# Reading substitutions in an antibody against an NfeD-like domain

The target is an NfeD-like C-terminal domain-containing protein from Acetobacteraceae.

Target sequence (residues named without a prefix): MASHFRRATGYGRQVPLHFAVRQIVPRGVTVTFAPDIDTEAPVDWQGGREWNKVLASSVAQAGDVIDVGRNKVTIRRRIR

Starting antibody Fv (heavy chain H: and light chain L:, each numbered sequentially): VH: EVQLVQSGAEVKKPGESLKISCKGSGYTFTRSSIGWVRQMPGKGLEWMGMIWPARSMTRYSPSFQGQVTISADKSITTAYLQWSSLKASDTAMYYCARLNVRGGIKAYDPWGQGTLVTVSS VL: DIVMTQTPLSSPVTLGQPASISCRSSQSLLHIYRGNLLSWLQQRPGQPPRLLIYKASNRFSGVPDRFSGSGAGTDFTLKISRVEAEDVGVYYCMQRHSPPPTFGGGTKVEIK

Modelled complex:
């Protein structure tokens, strides 16, 4: 069964992607960045929704997507 | 083959504006950031700033914040560095470089050939 | 800003002999997700910089195997096992661990 998606709180403006991910993703969820992800790309994020939706919106700014699994999330480049 | 081709050398007077270019080819322009690096005559390399072209997000070195503008035009895969009012101290070679992330590299490759800017009265 | 200190400033060497260049950073360059984010660049006279080594020890494609990088954390070394005439130039270390990216001051390698 997939994890319950708690609401994310807080916000960030033009923060590095890796920092935003650490603020959005709950403890206990393993984060993996695919090798070609620019973890320093600046993103904006705004809490108030389920963390998976907040994260998906944030990484999309860098041209990335998320794959959400059991207690893990992977950030990867969008495949054309 | 990935290439960055910069605009040609410039000879300018103090107070004039200038916009130099860096055209990328051989890769998806919006998937990599472009950095700008200054090399003053006889000196080392200084990072000036960068742009992530997909959303035109920029970051500047504190030493260059407010001194230059970095921009990009995605439709022609070109990044720009511009001054509104050149100073004699802006005389230098200016390089653009792409942040290569392929296979997890995380280093500048390739570099443009450089644009020599000479500002003298 | 992370300060990058290179030594020596100049390294005159006899053709065919080794050269060793040191780079020290003011903070650890070990990235939680990406390893040691230090690269080595070569700038031959009149040319733009060229990537030699990324992530401290990985030789970039097309770089001769006489170039090797080592080190971790705050102390890094570039070695040229047998210096050739084409190796004349200035070598820079560069960190991308923390913004802004910063360069070492450069080491000039020249033939004795």
């Amino acid at each position: 069964m997939a994890s319950h998606f708690r609401r994310a709180t807080g916000y960030g403006r033009q923060v590095p992607l890796h920092f935003a991910v650490r603020q959005i993703v709950p403890r206990g969820v393993t984060v993996t960045f695919a090798p070609d992800i620019d973890t320093e790309a600046p993103v904006d994020w705004q809490g108030g929704r389920e963390w998976n939706k907040v994260l998906a919106s944030s990484v999309a700014q860098a041209g990335d997507v998320i794959d959400v699994g059991r207690n893990k999330v992977t950030i990867r480049r969008r495949i054309r | 083959e990935v290439q960055l081709v910069q605009s040609g050398a410039e000879v300018k007077k103090p107070g004039e504006s200038l916009k130099i270019s860096c055209k990328g080819s051989g890769y998806t322009f919006t998937r990599s950031s472009i950095g700008w690096v200054r090399q003053m005559p006889g000196k080392g390399l200084e990072w000036m700033g960068m742009i992530w072209p997909a959303r035109s997000m920029t970051r500047y070195s504190p030493s260059f914040q407010g001194q230059v503008t970095i921009s990009a035009d995605k439709s022609i895969t070109t990044a720009y560095l511009q001054w509104s009012s050149l100073k004699a101290s802006d005389t230098a070679m200016y390089y653009c470089a792409r942040l290569n992330v392929r296979g997890g590299i995380k280093a500048y490759d390739p570099w443009g050939q450089g644009t020599l800017v000479t500002v003298s009265s | 800003d992370i300060v990058m200190t290179q030594t020596p400033l100049s390294s005159p060497v006899t053709l065919g002999q080794p050269a060793s260049i040191s780079c020290r950073s003011s903070q650890s360059l070990l990235h939680i997700y990406r390893g040691n984010l230090l690269s080595w660049l070569q700038q031959r006279p009149g040319q733009p910089p060229r990537l030699l080594i990324y992530k401290a020890s990985n030789r970039f494609s097309g770089v001769p195997d006489r170039f090797s990088g080592s080190g971790a954390g705050t102390d890094f070394t570039l070695k040229i096992s047998r210096v050739e005439a084409e190796d004349v130039g200035v070598y820079y270390c560069m960190q991308r661990h923390s913004p802004p990216p910063t360069f070492g001051g450069g080491t000039k390698v020249e033939i004795k």

All structures and binding effects here are computational predictions, with no experimental measurements behind them.

## 1. L:I32E

What does an acidic side chain in CDR-L1, L:I32E, do? Predicted affinity is essentially unchanged. L:Ile32 only grazes target Arg22, whereas glutamate forms a salt bridge with it. Meanwhile, L:Arg34 trades its contacts with Ala34, Pro35 and Ile37 for a salt bridge to Glu40, so gains and losses may cancel. The starting design remains the running best.

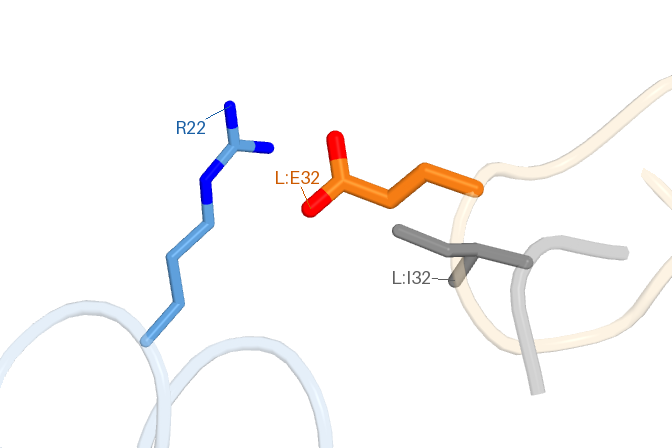
L:I32E beside Arg22, with the old side chain gray, the new one orange and the target blue. The close-ups each come from a single predicted structure, whose polar contacts are dashed; the discussion ignores those that don't recur across predictions.

## 2. H:R31L

Does removing a CDR-H1 charge with H:R31L matter? The predicted effect is neutral. Leucine loses arginine's hydrogen bond to the Arg78 backbone but removes a positive charge near Arg80, perhaps an even trade. The backbone hydrogen bond to Arg77 survives.

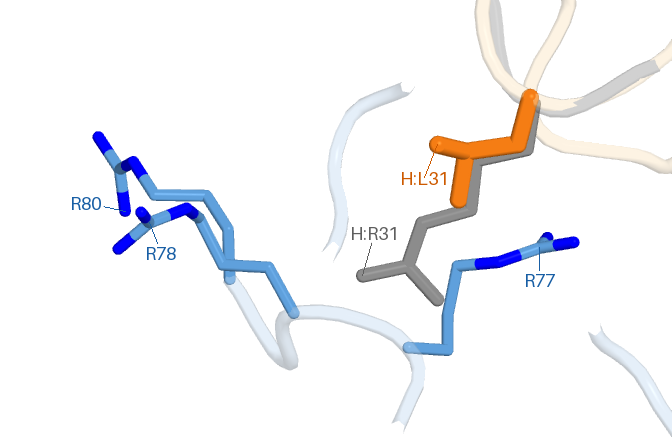
H:R31L with target Arg77, Arg78 and Arg80.

## 3. H:L99F/H:V101Y/H:G104Q

What if CDR-H3 grows bulkier through H:L99F/H:V101Y/H:G104Q? Predicted affinity decreases. Originally, H:Val101 rests against Asp36, while H:Leu99 and H:Gly104 skim Asp38 and Pro35. Larger side chains may crowd this target loop, but the candidate has no reliable modelled arrangement to confirm that.

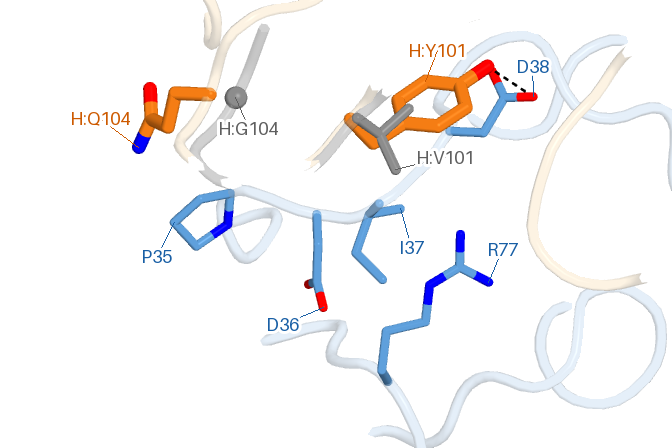
H:V101Y/H:G104Q with target Pro35 through Asp38 and Arg77.

## 4. H:R55Y/H:L99T/H:V101D

How does H:R55Y/H:L99T/H:V101D, spanning CDR-H2 and CDR-H3, fare? Its predicted effect is negative. H:Arg55 forms a salt bridge with Asp44 and a hydrogen bond with Gln61, and tyrosine cannot supply that charge. Aspartate at H:101 might also repel Asp36. Both explanations are inferences, since the new contacts are uncertain.

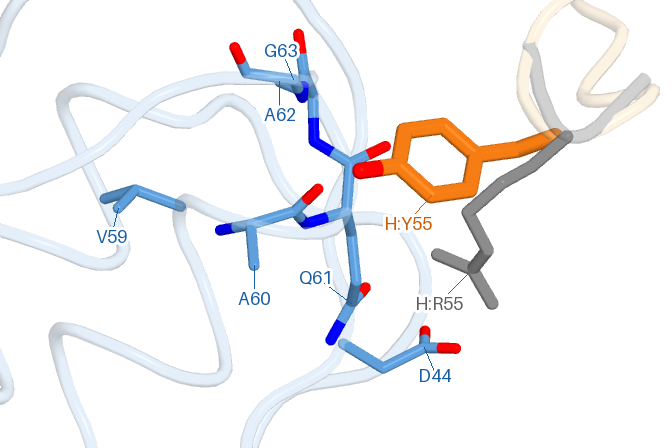
H:R55Y laid onto the running best's pose, with target Asp44 and Val59 through Gly63.

## 5. H:S33D/H:R55K

What follows from H:S33D/H:R55K, which adds an acid to CDR-H1 and exchanges bases in CDR-H2? Predicted affinity decreases sharply, and the candidate cannot be placed with confidence. H:Ser33 lies near Asp38, so aspartate could bring like charges together. Lysine may also fail to span Asp44 and Gln61 as arginine's branched tip does. Neither substitution can be blamed alone.

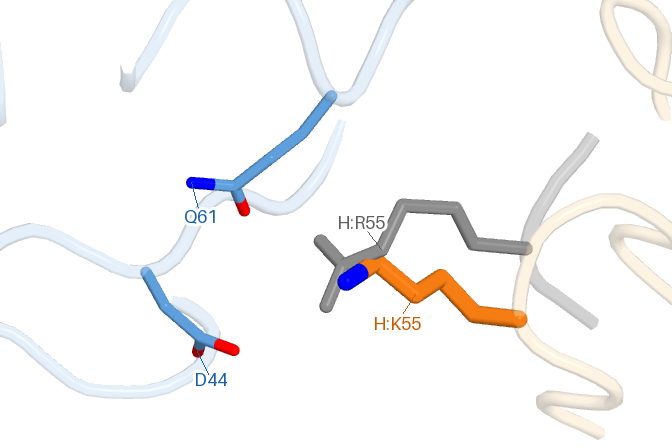
H:R55K with target Asp44 and Gln61.

## 6. H:R55T/H:K106V

And if H:R55T/H:K106V removes positive charges from CDR-H2 and CDR-H3? Predicted affinity stays about level. Threonine gives up the Asp44 salt bridge and scarcely reaches Gln61, while valine loses lysine's faint contacts with Asp38 and Thr39. H:Arg31 settles against Arg77, but other contacts disappear. The contacts do not readily explain the tie, which suggests that the salt bridge is dispensable here.

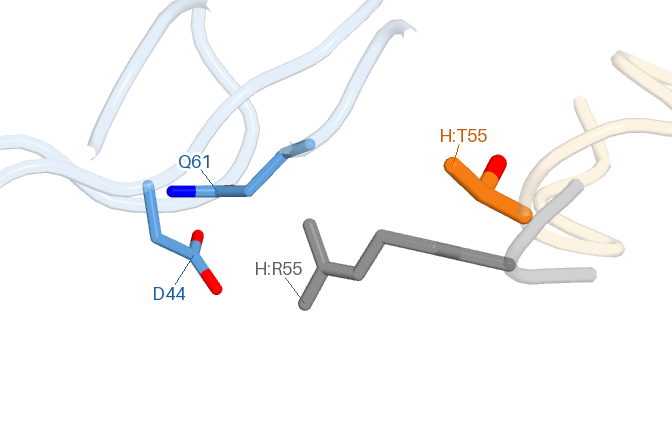
H:R55T with target Asp44 and Gln61.

## 7. H:M57W/H:G104V

How do larger hydrophobic residues in CDR-H2 and CDR-H3, H:M57W/H:G104V, perform? The predicted effect is negative. Flexible H:Met57 fits against Gln14 and Pro42, where a rigid indole might not. Valine could also restrict the antibody loop near Pro35. Without a dependable structure, the cause stays open.

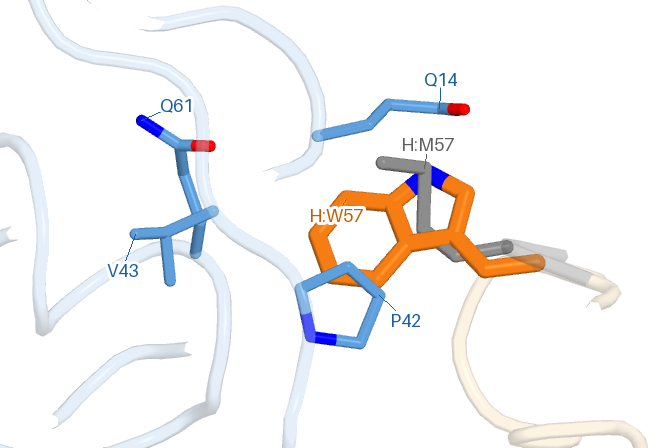
H:M57W with target Gln14, Pro42, Val43 and Gln61.

## 8. H:S33N/L:I32W

What happens when H:S33N/L:I32W changes the first CDR of each chain? Predicted affinity decreases. H:Ser33 and L:Ile32 make only glancing contact with Asp38 and Arg22, respectively. Light contact need not mean spare room, and the larger replacements may fit poorly, though their placement is unresolved.

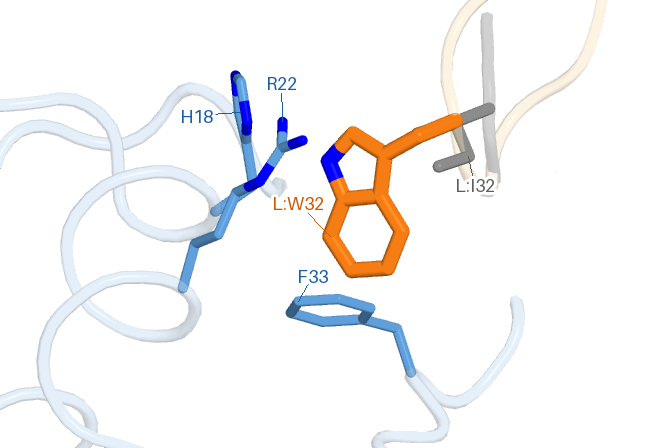
L:I32W with target His18, Arg22 and Phe33.

## 9. H:W52M/L:Y33F

What comes of replacing aromatics in CDR-H2 and CDR-L1 with H:W52M/L:Y33F? The predicted effect is negative, with no trustworthy binding geometry. H:Trp52 hydrogen-bonds to Asp38 and lies against Ala41 and Pro42, and methionine has neither its broad ring nor its donor. Phenylalanine retains the ring that L:Tyr33 sets against target Phe33, so losing tryptophan seems the likelier cause, although it is not tested alone.

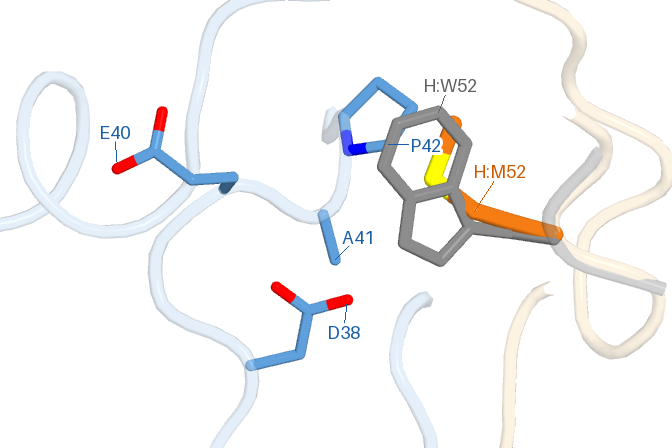
H:W52M laid onto the running best's pose, with target Asp38, Glu40, Ala41 and Pro42.

## 10. H:R59L/H:G104L/L:R34Q

Where does H:R59L/H:G104L/L:R34Q, across CDR-H2, CDR-H3 and CDR-L1, lead? Predicted affinity decreases. H:Arg59 and H:Gly104 only brush the target, but L:Arg34 hydrogen-bonds to the backbone of Ala34 and Ile37 and leans on Pro35. Glutamine may fall short of these partners, or leucine at H:104 may crowd Pro35. The modelled complex is too uncertain to decide.

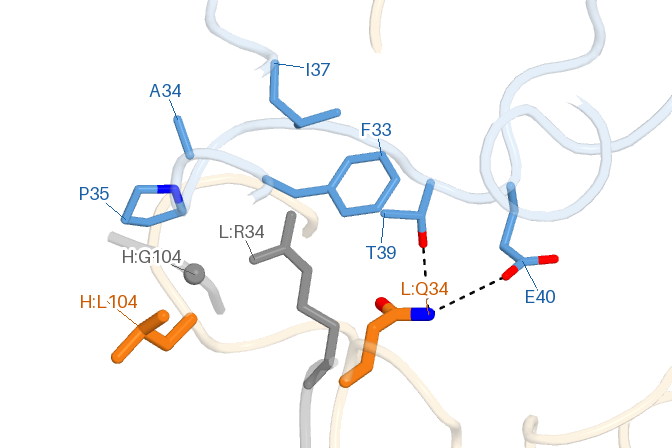
L:R34Q/H:G104L with target Phe33, Ala34, Pro35, Ile37, Thr39 and Glu40.

## 11. L:Y33E

Does exchanging a CDR-L1 ring for an acid, L:Y33E, shift the balance? Predicted affinity holds roughly steady. Contact with target Phe33 gives way to a salt bridge with Arg22, and L:Arg34 loses its contact with Pro35. The charge pair may compensate for the lost packing.

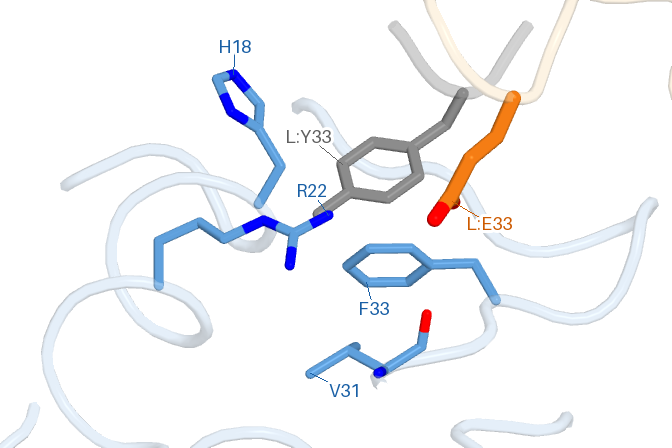
L:Y33E with target His18, Arg22, Val31 and Phe33.

## 12. H:R55F/H:L99N/L:Y33I

What about H:R55F/H:L99N/L:Y33I, in CDR-H2, CDR-H3 and CDR-L1? Here the predicted effect is negative. The candidate removes the charge facing Asp44, a hydrophobic residue near Asp38 and the ring against Phe33, and no clear binding mode emerges. Every candidate that replaces H:Leu99 fares worse, hinting at a structural role, but each also carries other substitutions.

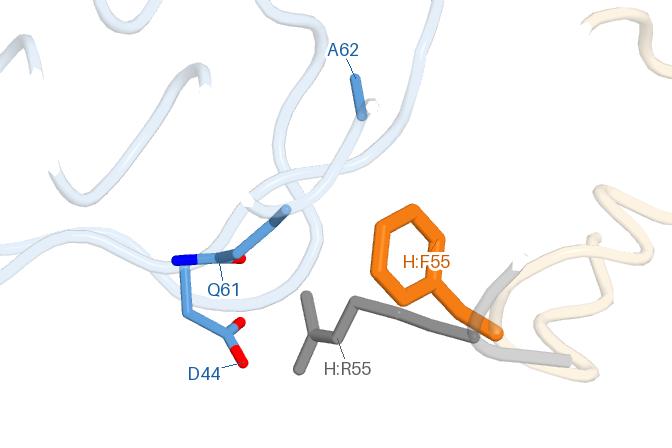
H:R55F with target Asp44, Gln61 and Ala62.

## 13. L:R34Y

How does an aromatic residue in CDR-L1, L:R34Y, compare with arginine? Predicted affinity increases. Tyrosine preserves the hydrogen bonds to the Ala34 and Ile37 backbone and the contact with Pro35, and also reaches Thr39. H:Lys106 gains a hydrogen bond to the Pro35 backbone. A closer fit around this target loop plausibly explains the gain, and the candidate becomes the running best.

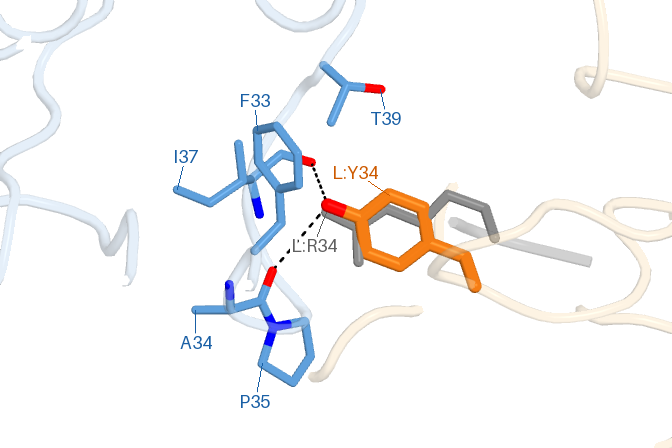
L:R34Y with target Phe33, Ala34, Pro35, Ile37 and Thr39.

## 14. H:K106Q/L:I32E/L:Y34R

What if arginine returns alongside CDR-H3 and CDR-L1 changes, in H:K106Q/L:I32E/L:Y34R? The predicted effect is positive, and all three substitutions enter the running best. H:Gln106 keeps lysine's hydrogen bonds to the Pro35 and Ile37 backbone without its charge. L:Glu32 pairs with Arg22, where isoleucine has no stable contact. L:Arg34 now bonds to the backbone of Phe33 and Ala34 and rests against Phe33 and Thr39. Since L:I32E alone is neutral and tyrosine earlier outperforms arginine, the gain may reflect glutamine or the combination.

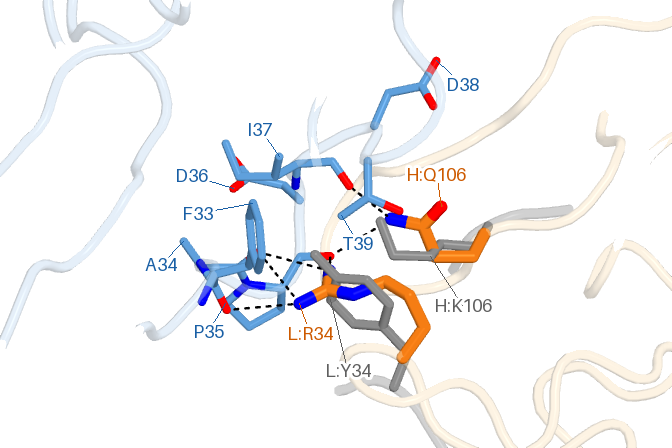
L:Y34R/H:K106Q with target Phe33 through Thr39.

## 15. H:A54D/H:V101T

What do small polar residues in CDR-H2 and CDR-H3, H:A54D/H:V101T, do? Predicted affinity increases, and both are carried forward. Threonine, similar in shape to valine, stays against Asp36 and adds a hydrogen bond to its backbone. H:Asp54 just reaches Gln61, whereas alanine has no consistent partner. The new bond is an appealing explanation, but the two substitutions are not separated.

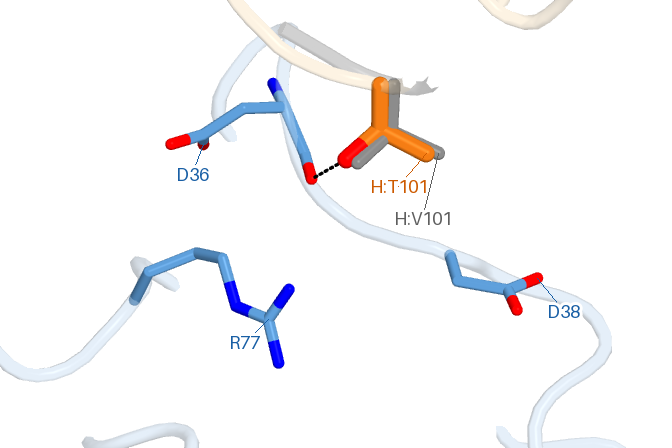
H:V101T with target Asp36, Asp38 and Arg77.

## 16. H:D54N/H:G103H/H:G104I

How does H:D54N/H:G103H/H:G104I fare, neutralizing a CDR-H2 acid and replacing two CDR-H3 glycines? The predicted effect is strongly negative, so the running best stands. Both glycines lie close to Pro35 and Asp36. Histidine makes no lasting contact, isoleucine presses against Pro35, and asparagine bonds to the Gln61 backbone. H:Trp52 loses contact with Glu40, yet new contacts appear elsewhere, so contacts alone do not explain the drop. The antibody loop may need glycine's backbone freedom.

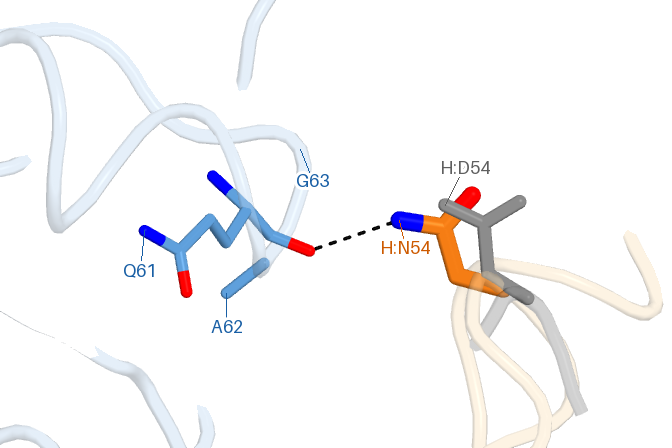
H:D54N with target Gln61, Ala62 and Gly63.

## What this target wants from a binder

The best design overall is candidate 15, which differs from the start by H:A54D/H:V101T/H:K106Q/L:I32E. Its predicted affinity is far higher than the start's, and its interface is modelled with moderate confidence.

Final sequence: VH: EVQLVQSGAEVKKPGESLKISCKGSGYTFTRSSIGWVRQMPGKGLEWMGMIWPDRSMTRYSPSFQGQVTISADKSITTAYLQWSSLKASDTAMYYCARLNTRGGIQAYDPWGQGTLVTVSS VL: DIVMTQTPLSSPVTLGQPASISCRSSQSLLHEYRGNLLSWLQQRPGQPPRLLIYKASNRFSGVPDRFSGSGAGTDFTLKISRVEAEDVGVYYCMQRHSPPPTFGGGTKVEIK

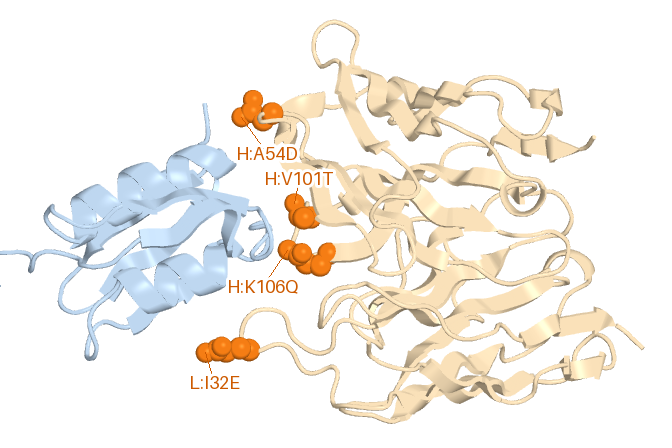
The final complex, with the target pale blue, the binder pale orange and side chains that differ from the start as orange spheres.

The predictions favor hydrogen bonds to the backbone of the target loop from Ala34 to Ile37. These come from a small hydroxyl-bearing residue, H:Thr101, an amide, H:Gln106, and arginine or tyrosine at L:34. Beside them, H:Trp52 offers a broad ring to Glu40, Ala41 and Pro42 and a hydrogen bond to Asp38, which also pairs with L:Arg96. Flexible H:Met57 covers Gln14 and Pro42, and H:Arg59 bonds to the Gln14 backbone.

Other contacts appear more negotiable. H:Arg31 tolerates leucine, and L:Tyr33 tolerates glutamate. H:Arg55 links Asp44 and Gln61, although one candidate with threonine there holds level. L:Glu32 can reach Arg22, but that salt bridge is not a steady feature of the final model.

The predictions disfavor candidates that enlarge H:Gly104, H:Ser33 or H:Met57, replace H:Trp52 or H:Leu99, or put an aromatic ring at H:55. All of these cautions come from combined substitutions, so each remains tentative for the individual position.